# Minibinder variants against a DUF6455 protein

The target is a DUF6455 domain-containing protein from Rhodobacterales.

Target sequence: MADRDTLRKHADLFDRMATTLGHDLEESALKGQVRIDEISDAVLACTGCSNPAHCSDWLATRDTALQAPQYCRNRALLERLHP

Starting binder: DNLKFSDLSELEKKEAFRLMKRNGLFAGFDPNDPKEVRRLRRDIRRLKKRVSLKSARRVLSVVIGGYRHMFKKLGFSKKEFLKTKKIILDAVNN

Structure prediction before any mutation:
Amino acid sequence: MADRDTLRKHADLFDRMATTLGHDLEESALKGQVRIDEISDAVLACTGCSNPAHCSDWLATRDTALQAPQYCRNRALLERLHP
Amino acid sequence: DNLKFSDLSELEKKEAFRLMKRNGLFAGFDPNDPKEVRRLRRDIRRLKKRVSLKSARRVLSVVIGGYRHMFKKLGFSKKEFLKTKKIILDAVNN
């Protein structure tokens, strides 16, 4: 059960993770690669992350990456979005 | 009328996604926060300037459905959803 502040933090982290891995979530949704409900499920899954501080620091130290950290609950979804 | 995101045109999809992302669909829009309400109303007014009224209504029908789903999924009250729906309908009709 997530409050609004937690949801907003993790929506930001998920969007930044997707961007760092080379994905534009708007374009992915427009192309049908991801559904809107899958994005909402991904944000909710992200609120259950065991390592949000590490994720935030990891993202802050890089512009690009090939894979999400091993602990990321959304690794499978993000790998599905690879071209 | 049960429009889905996939039923929208490419331009309508862009408008719907942008409006939803800017107005907290994924992050818990708060219909009791005046700043959030003002942003949503402003974004709807700008939408009406960019597309026909028919397209704006199609976009907002999908957006309302998104909020219905998310408020239920996140355990936010039906009262908050109905308030959000009223804000959107008032903005498009005025």
């Amino acid at each position: 059960m997530a409050d609004r502040d937690t949801l907003r933090k993790h929506a930001d982290l998920f969007d930044r993770m997707a961007t760092t891995l080379g994905h534009d979530l708007e374009e992915s949704a427009l192309k049908g690669q991801v559904r809107i409900d899958e994005i909402s499920d991904a944000v909710l899954a992200c609120t259950g992350c065991s390592n949000p501080a590490h994720c935030s620091d990891w993202l802050a130290t890089r512009d690009t990456a090939l894979q999400a950290p091993q602990y990321c609950r959304n690794r499978a979804l993000l790998e599905r979005l690879h071209p | 009328d049960n429009l889905k995101f996939s039923d929208l045109s490419e331009l309508e999809k862009k408008e719907a996604f942008r409006l939803m992302k800017r107005n907290g669909l994924f992050a818990g829009f708060d219909p009791n926060d005046p700043k959030e309400v003002r942003r949503l109303r402003r974004d709807i007014r700008r939408l009406k300037k960019r597309v026909s009224l028919k397209s704006a209504r199609r976009v907002l029908s999908v957006v309302i459905g998104g909020y219905r789903h998310m408020f239920k999924k996140l355990g936010f009250s039906k009262k908050e959803f109905l308030k959000t729906k009223k804000i959107i309908l008032d903005a498009v009709n005025n």

All structures and binding effects here are computed predictions, with no experimental measurement behind them.

## F17R and F26V

What do F17R and F26V do together? The variant ranks far below the starting template. Binder Phe17, in helix 1, and Phe26, in a loop, originally share a hydrophobic patch around target Ile36 and Ile39. The variant cannot be placed reliably on the target, and the substitutions' effects cannot be separated.

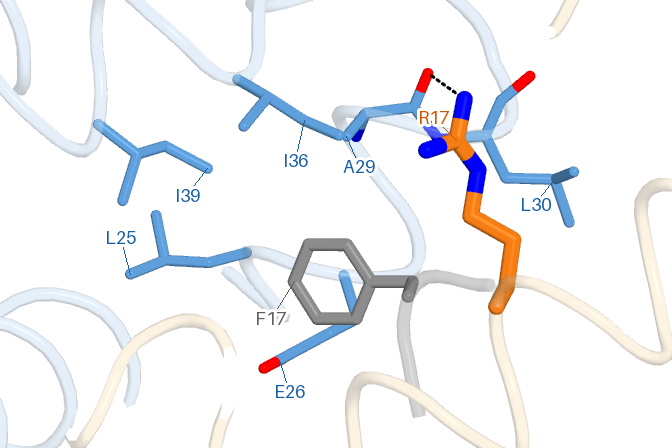
F17R near target Leu25, Ala29, Ile36 and Ile39, with the old side chain gray, the new one orange and target residues blue. In every panel, a dashed line is a polar contact in that particular model; the text follows the consensus of the predictions, so the two can differ.

## F26I

How does F26I fare? The calculation strongly disfavors it. Isoleucine keeps target Ile39 and reaches Val43 but gives up Ile36 and Ser40, while binder Phe5 loses target Ala29. Hydrophobicity alone seems unable to replace the broad ring.

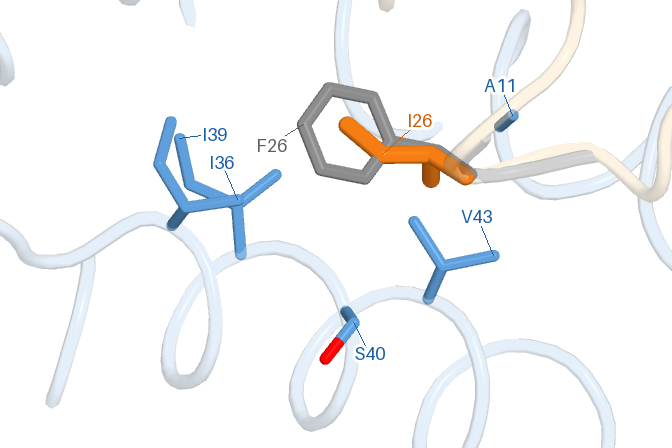
F26I beside target Ile36, Ile39, Ser40 and Val43.

## D30Y

Does D30Y matter? The ranking hardly moves, and the template stays. Either side chain at this binder loop position rests against target Arg4, suggesting that the negative charge is dispensable.

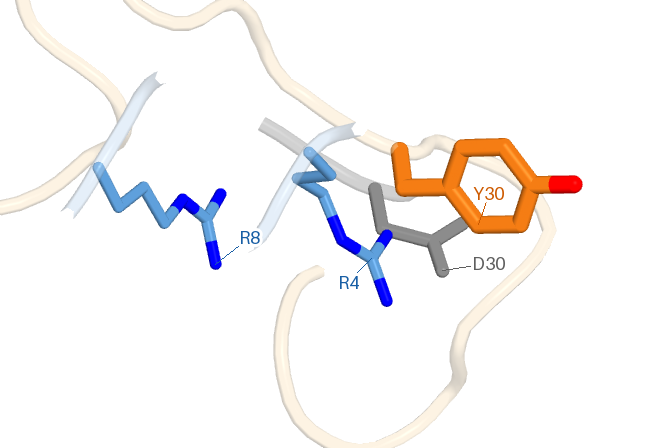
D30Y beside target Arg4 and Arg8.

## F26T

What follows from F26T? A much weaker binder is expected. Small, polar threonine only grazes the target around Ile39 and Ser40, probably leaving the ring's space unfilled.

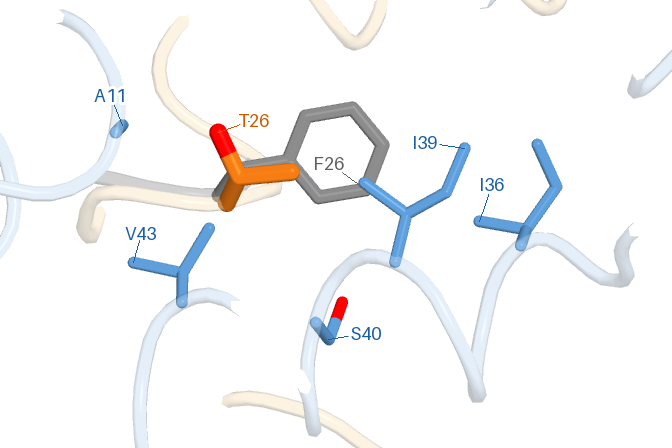
F26T near target Ile36, Ile39, Ser40 and Val43.

## F29D

What does F29D change? The predicted effect is neutral, and it is not kept. This loop residue hydrogen-bonds to target Arg4 through its backbone, which aspartate also does. Binder Arg39 comes near the like-charged target Arg8 without an evident net cost.

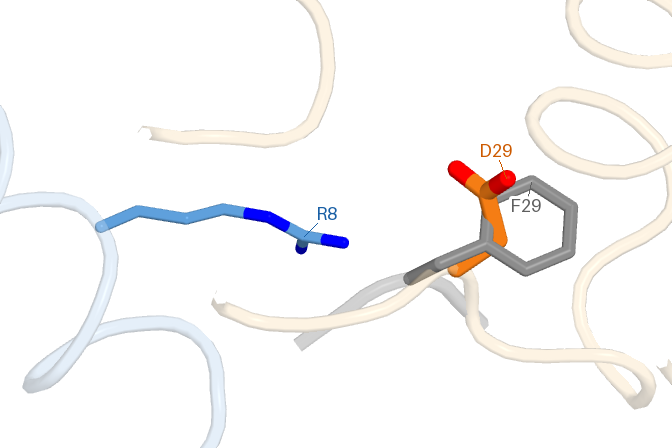
F29D near target Arg8.

## L25V

How does the binder respond to L25V? It ranks higher and becomes the template. The loop residue itself only brushes the target, at Ile36 before and Ser40 after.

Elsewhere, binder Phe5 gains target Leu30, and binder His69 meets target Asp37 and hydrogen-bonds to Asp41, although binder Gly28 loses its backbone bond to target Arg4. The shorter side chain may help indirectly, by letting the interface settle differently.

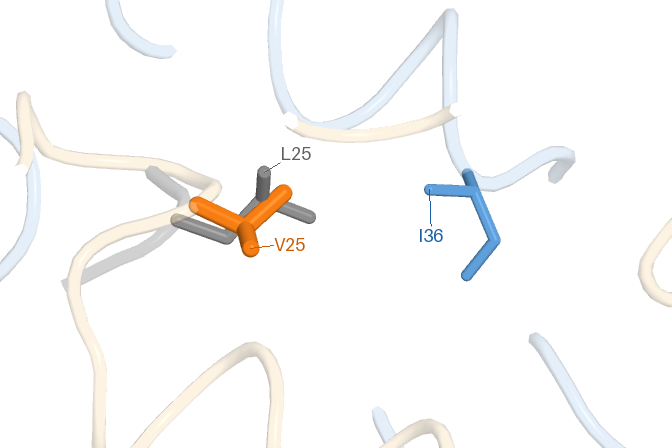
Binder substitution L25V near target Ile36.

## F17Y

Does F17Y shift the prediction? Not appreciably, so the template keeps Phe17. Tyrosine covers the same target residues, Leu25, Glu26, Ala29, Ile36 and Ile39. The ring seems to do the work, with room for a hydroxyl.

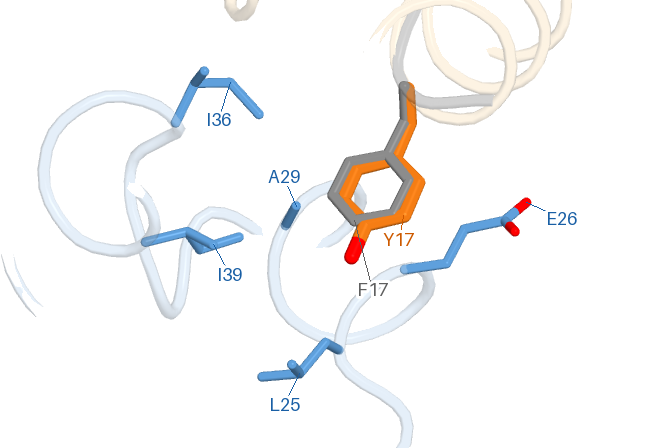
F17Y among target Leu25, Glu26, Ala29, Ile36 and Ile39.

## E10L and K14R

What happens when E10L accompanies K14R? The calculation favors the pair, and both enter the template. In helix 1, Leu10 reaches target Leu30, where glutamate had no steady partner. Binder Arg14 retains lysine's contact with Leu30 and adds salt bridges to target Glu26 and Glu27, plausibly because its broad charged group can span neighboring acids. This round alone cannot divide the credit.

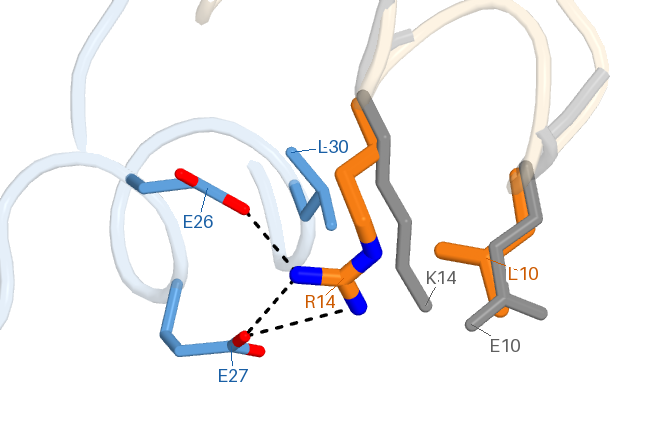
E10L and K14R beside target Glu26, Glu27 and Leu30.

## M20E

How does M20E compare? By the model, binding becomes much less likely. Met20, in binder helix 1, lies against target Ile36, which glutamate scarcely reaches. Backbone bonds from binder Ala27 to target Arg8 and binder Gly28 to target Arg4 also disappear. A charge is probably costly beside this hydrophobic surface.

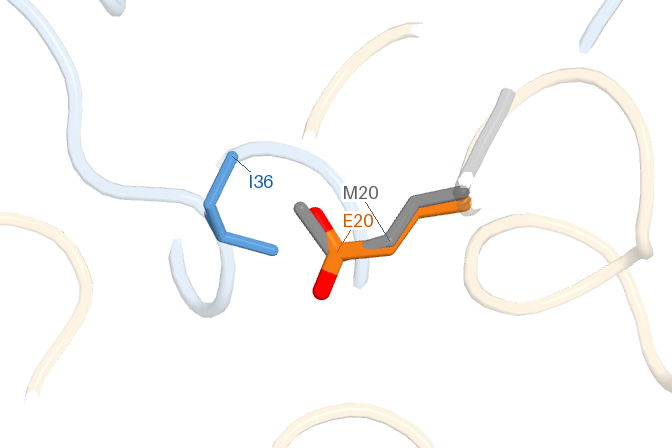
M20E next to target Ile36.

## F17E

What is the effect of F17E? It is predicted to be strongly negative. Glutamate leaves the ring's hydrophobic patch and sits near target Asp24 and Glu27, where repulsion is likely. The binder shifts, and its Phe5 and Leu10 lose hydrophobic contacts too.

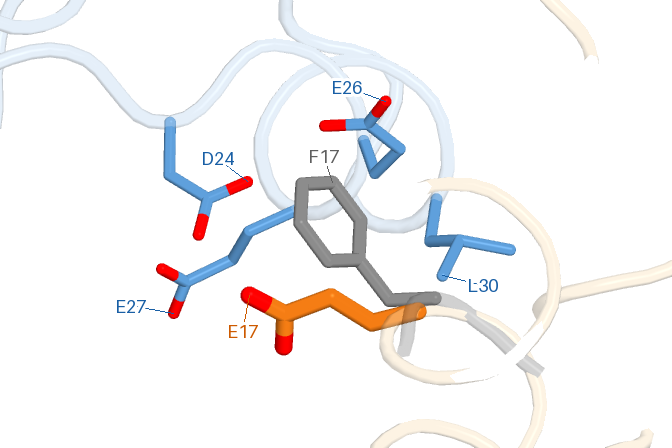
F17E near target Asp24, Glu26, Glu27 and Leu30, with the old binder laid onto the new pose.

## S6K and L10E

Where do S6K and L10E leave the design? About level with the template, which is retained. Binder loop position 6 has no steady target contact either way, while Glu10 largely gives up leucine's contact with target Leu30. This points to Arg14 as the source of the earlier gain, unless Lys6 masks a loss here.

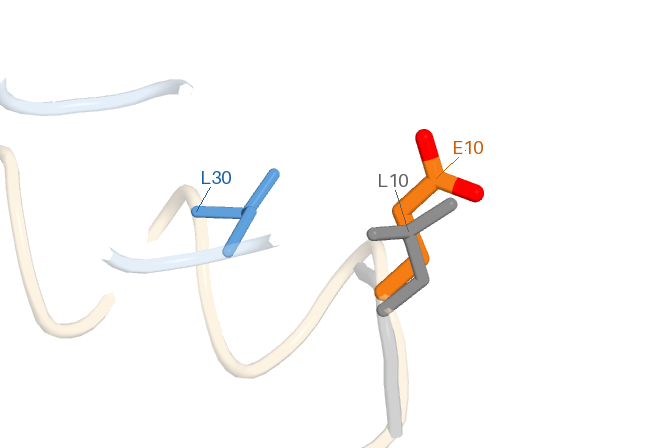
L10E near target Leu30.

## K21F

How does K21F rank? Lower than the template. Lys21, in binder helix 1, forms a salt bridge with target Asp15. Phenylalanine still touches that aspartate but cannot pair with its charge, which likely explains the drop.

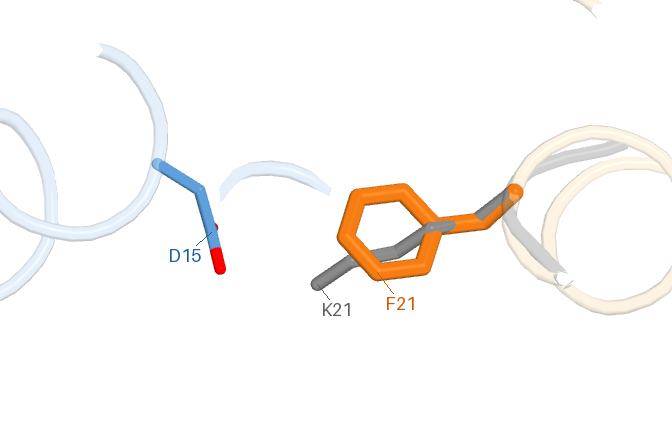
K21F beside target Asp15.

## F26W

What does the calculation make of F26W? It shows no clear preference, and binder Phe26 stays. Tryptophan preserves the contacts with target Ile36, Ile39 and Ser40 and adds Val43, while binder Phe76 loses target Leu7. A larger aromatic ring apparently fits without a net benefit.

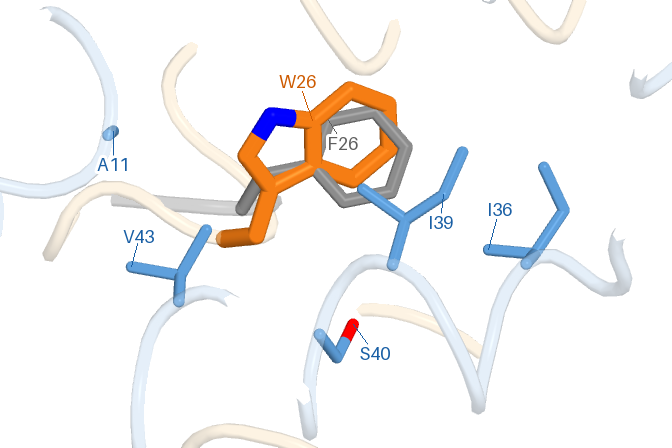
F26W among target Ile36, Ile39, Ser40 and Val43.

## D30N

Does D30N make a difference? Predicted binding is essentially unchanged, and the template stands. Asparagine leans on target Arg4 as aspartate does, again suggesting that this position needs no charge.

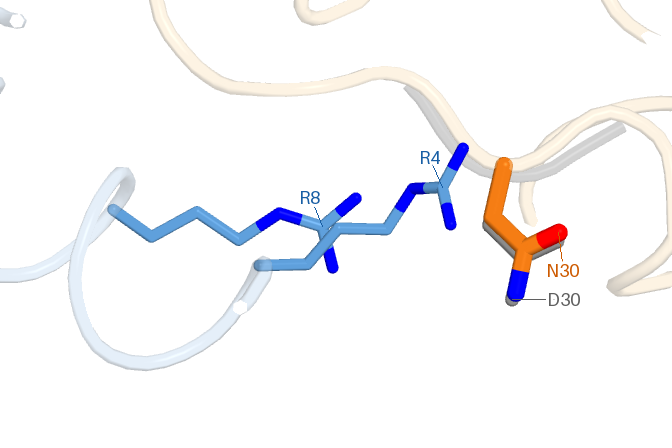
D30N beside target Arg4 and Arg8.

## F26Y

What comes of F26Y? The variant ranks far lower. Tyrosine keeps target Ile39 and Ser40 but loses Ile36, and binder His69 parts from target Asp37 and Asp41. Since tryptophan is tolerated, bulk alone is an unlikely cause; the hydroxyl at the ring's tip may be poorly accommodated.

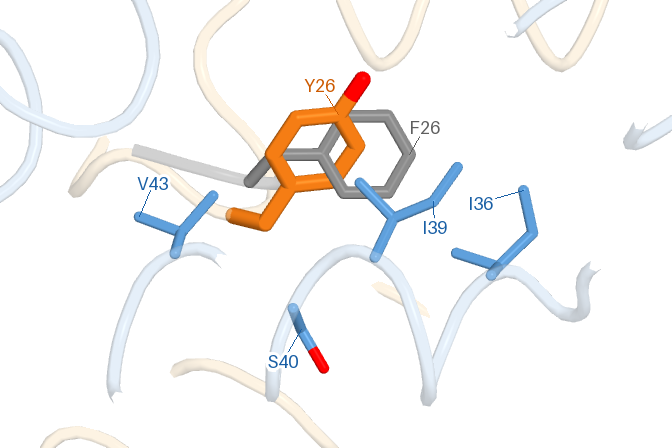
F26Y near target Ile36, Ile39, Ser40 and Val43.

## L74A

How does L74A turn out? The variant is expected to be a stronger binder and becomes the template. Leu74, in binder helix 3, touches target Leu7 and Leu44, whereas alanine makes a backbone-to-backbone hydrogen bond with target Ala2. Binder Met70 now reaches Leu44.

The smaller side chain may allow a closer backbone approach. That appears to outweigh losing binder Phe26's contact with target Ser40 and binder Ala27's hydrogen bond to target Arg8.

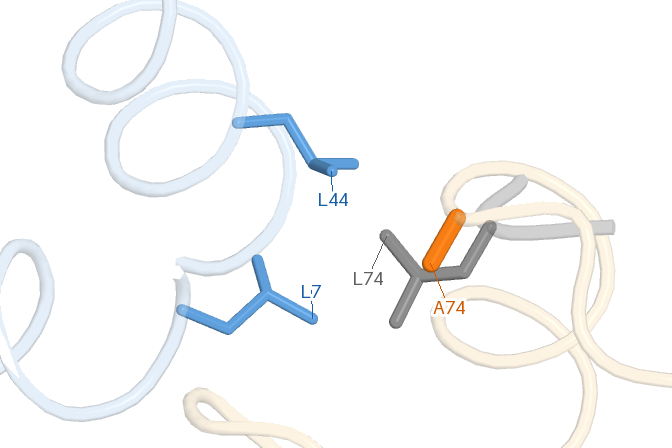
L74A near target Leu7 and Leu44.

## E10L, K14R, L25V and L74A together

The best design carries these four substitutions. It ranks far above the start, and its interface is predicted with confidence.

Final binder: DNLKFSDLSLLEKREAFRLMKRNGVFAGFDPNDPKEVRRLRRDIRRLKKRVSLKSARRVLSVVIGGYRHMFKKAGFSKKEFLKTKKIILDAVNN

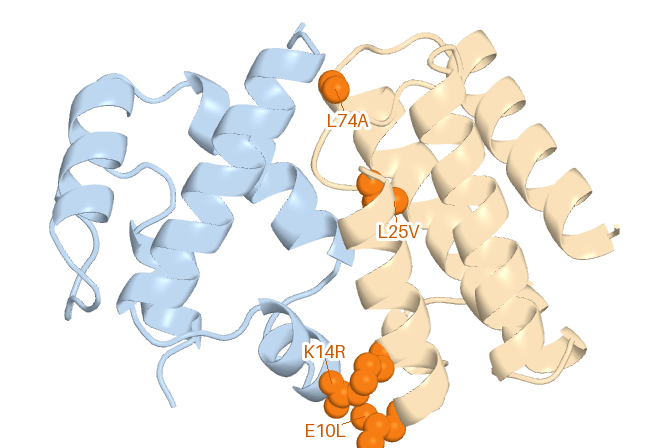
The final complex, with the target pale blue, the binder pale orange and the side chains changed by E10L, K14R, L25V and L74A as orange spheres.

## What this target wants from a binder

The predictions favor a hydrophobic center over target Ile36 and Ile39, supplied by binder positions 17, 20 and 26. Position 17 accepts phenylalanine or tyrosine, position 26 accepts phenylalanine or tryptophan, and position 20 does far better with methionine than glutamate.

Around that center, the favored design pairs opposite charges: binder Arg14 with target Glu26 and Glu27, and binder Lys21 with target Asp15. Binder Arg18, Glu36 and Glu80 also form salt bridges, to target Glu26, Arg8 and Arg4 respectively, though no round varies them.

The calculation prefers smaller residues to leucine at two binder positions, valine at 25 and alanine at 74. Binder positions 28 and 29 hold target arginines through the backbone, and positions 29 and 30 tolerate the substitutions tried.

By these predictions, a binder should avoid glutamate at 17 or 20, phenylalanine in place of Lys21, and isoleucine, threonine or tyrosine at 26.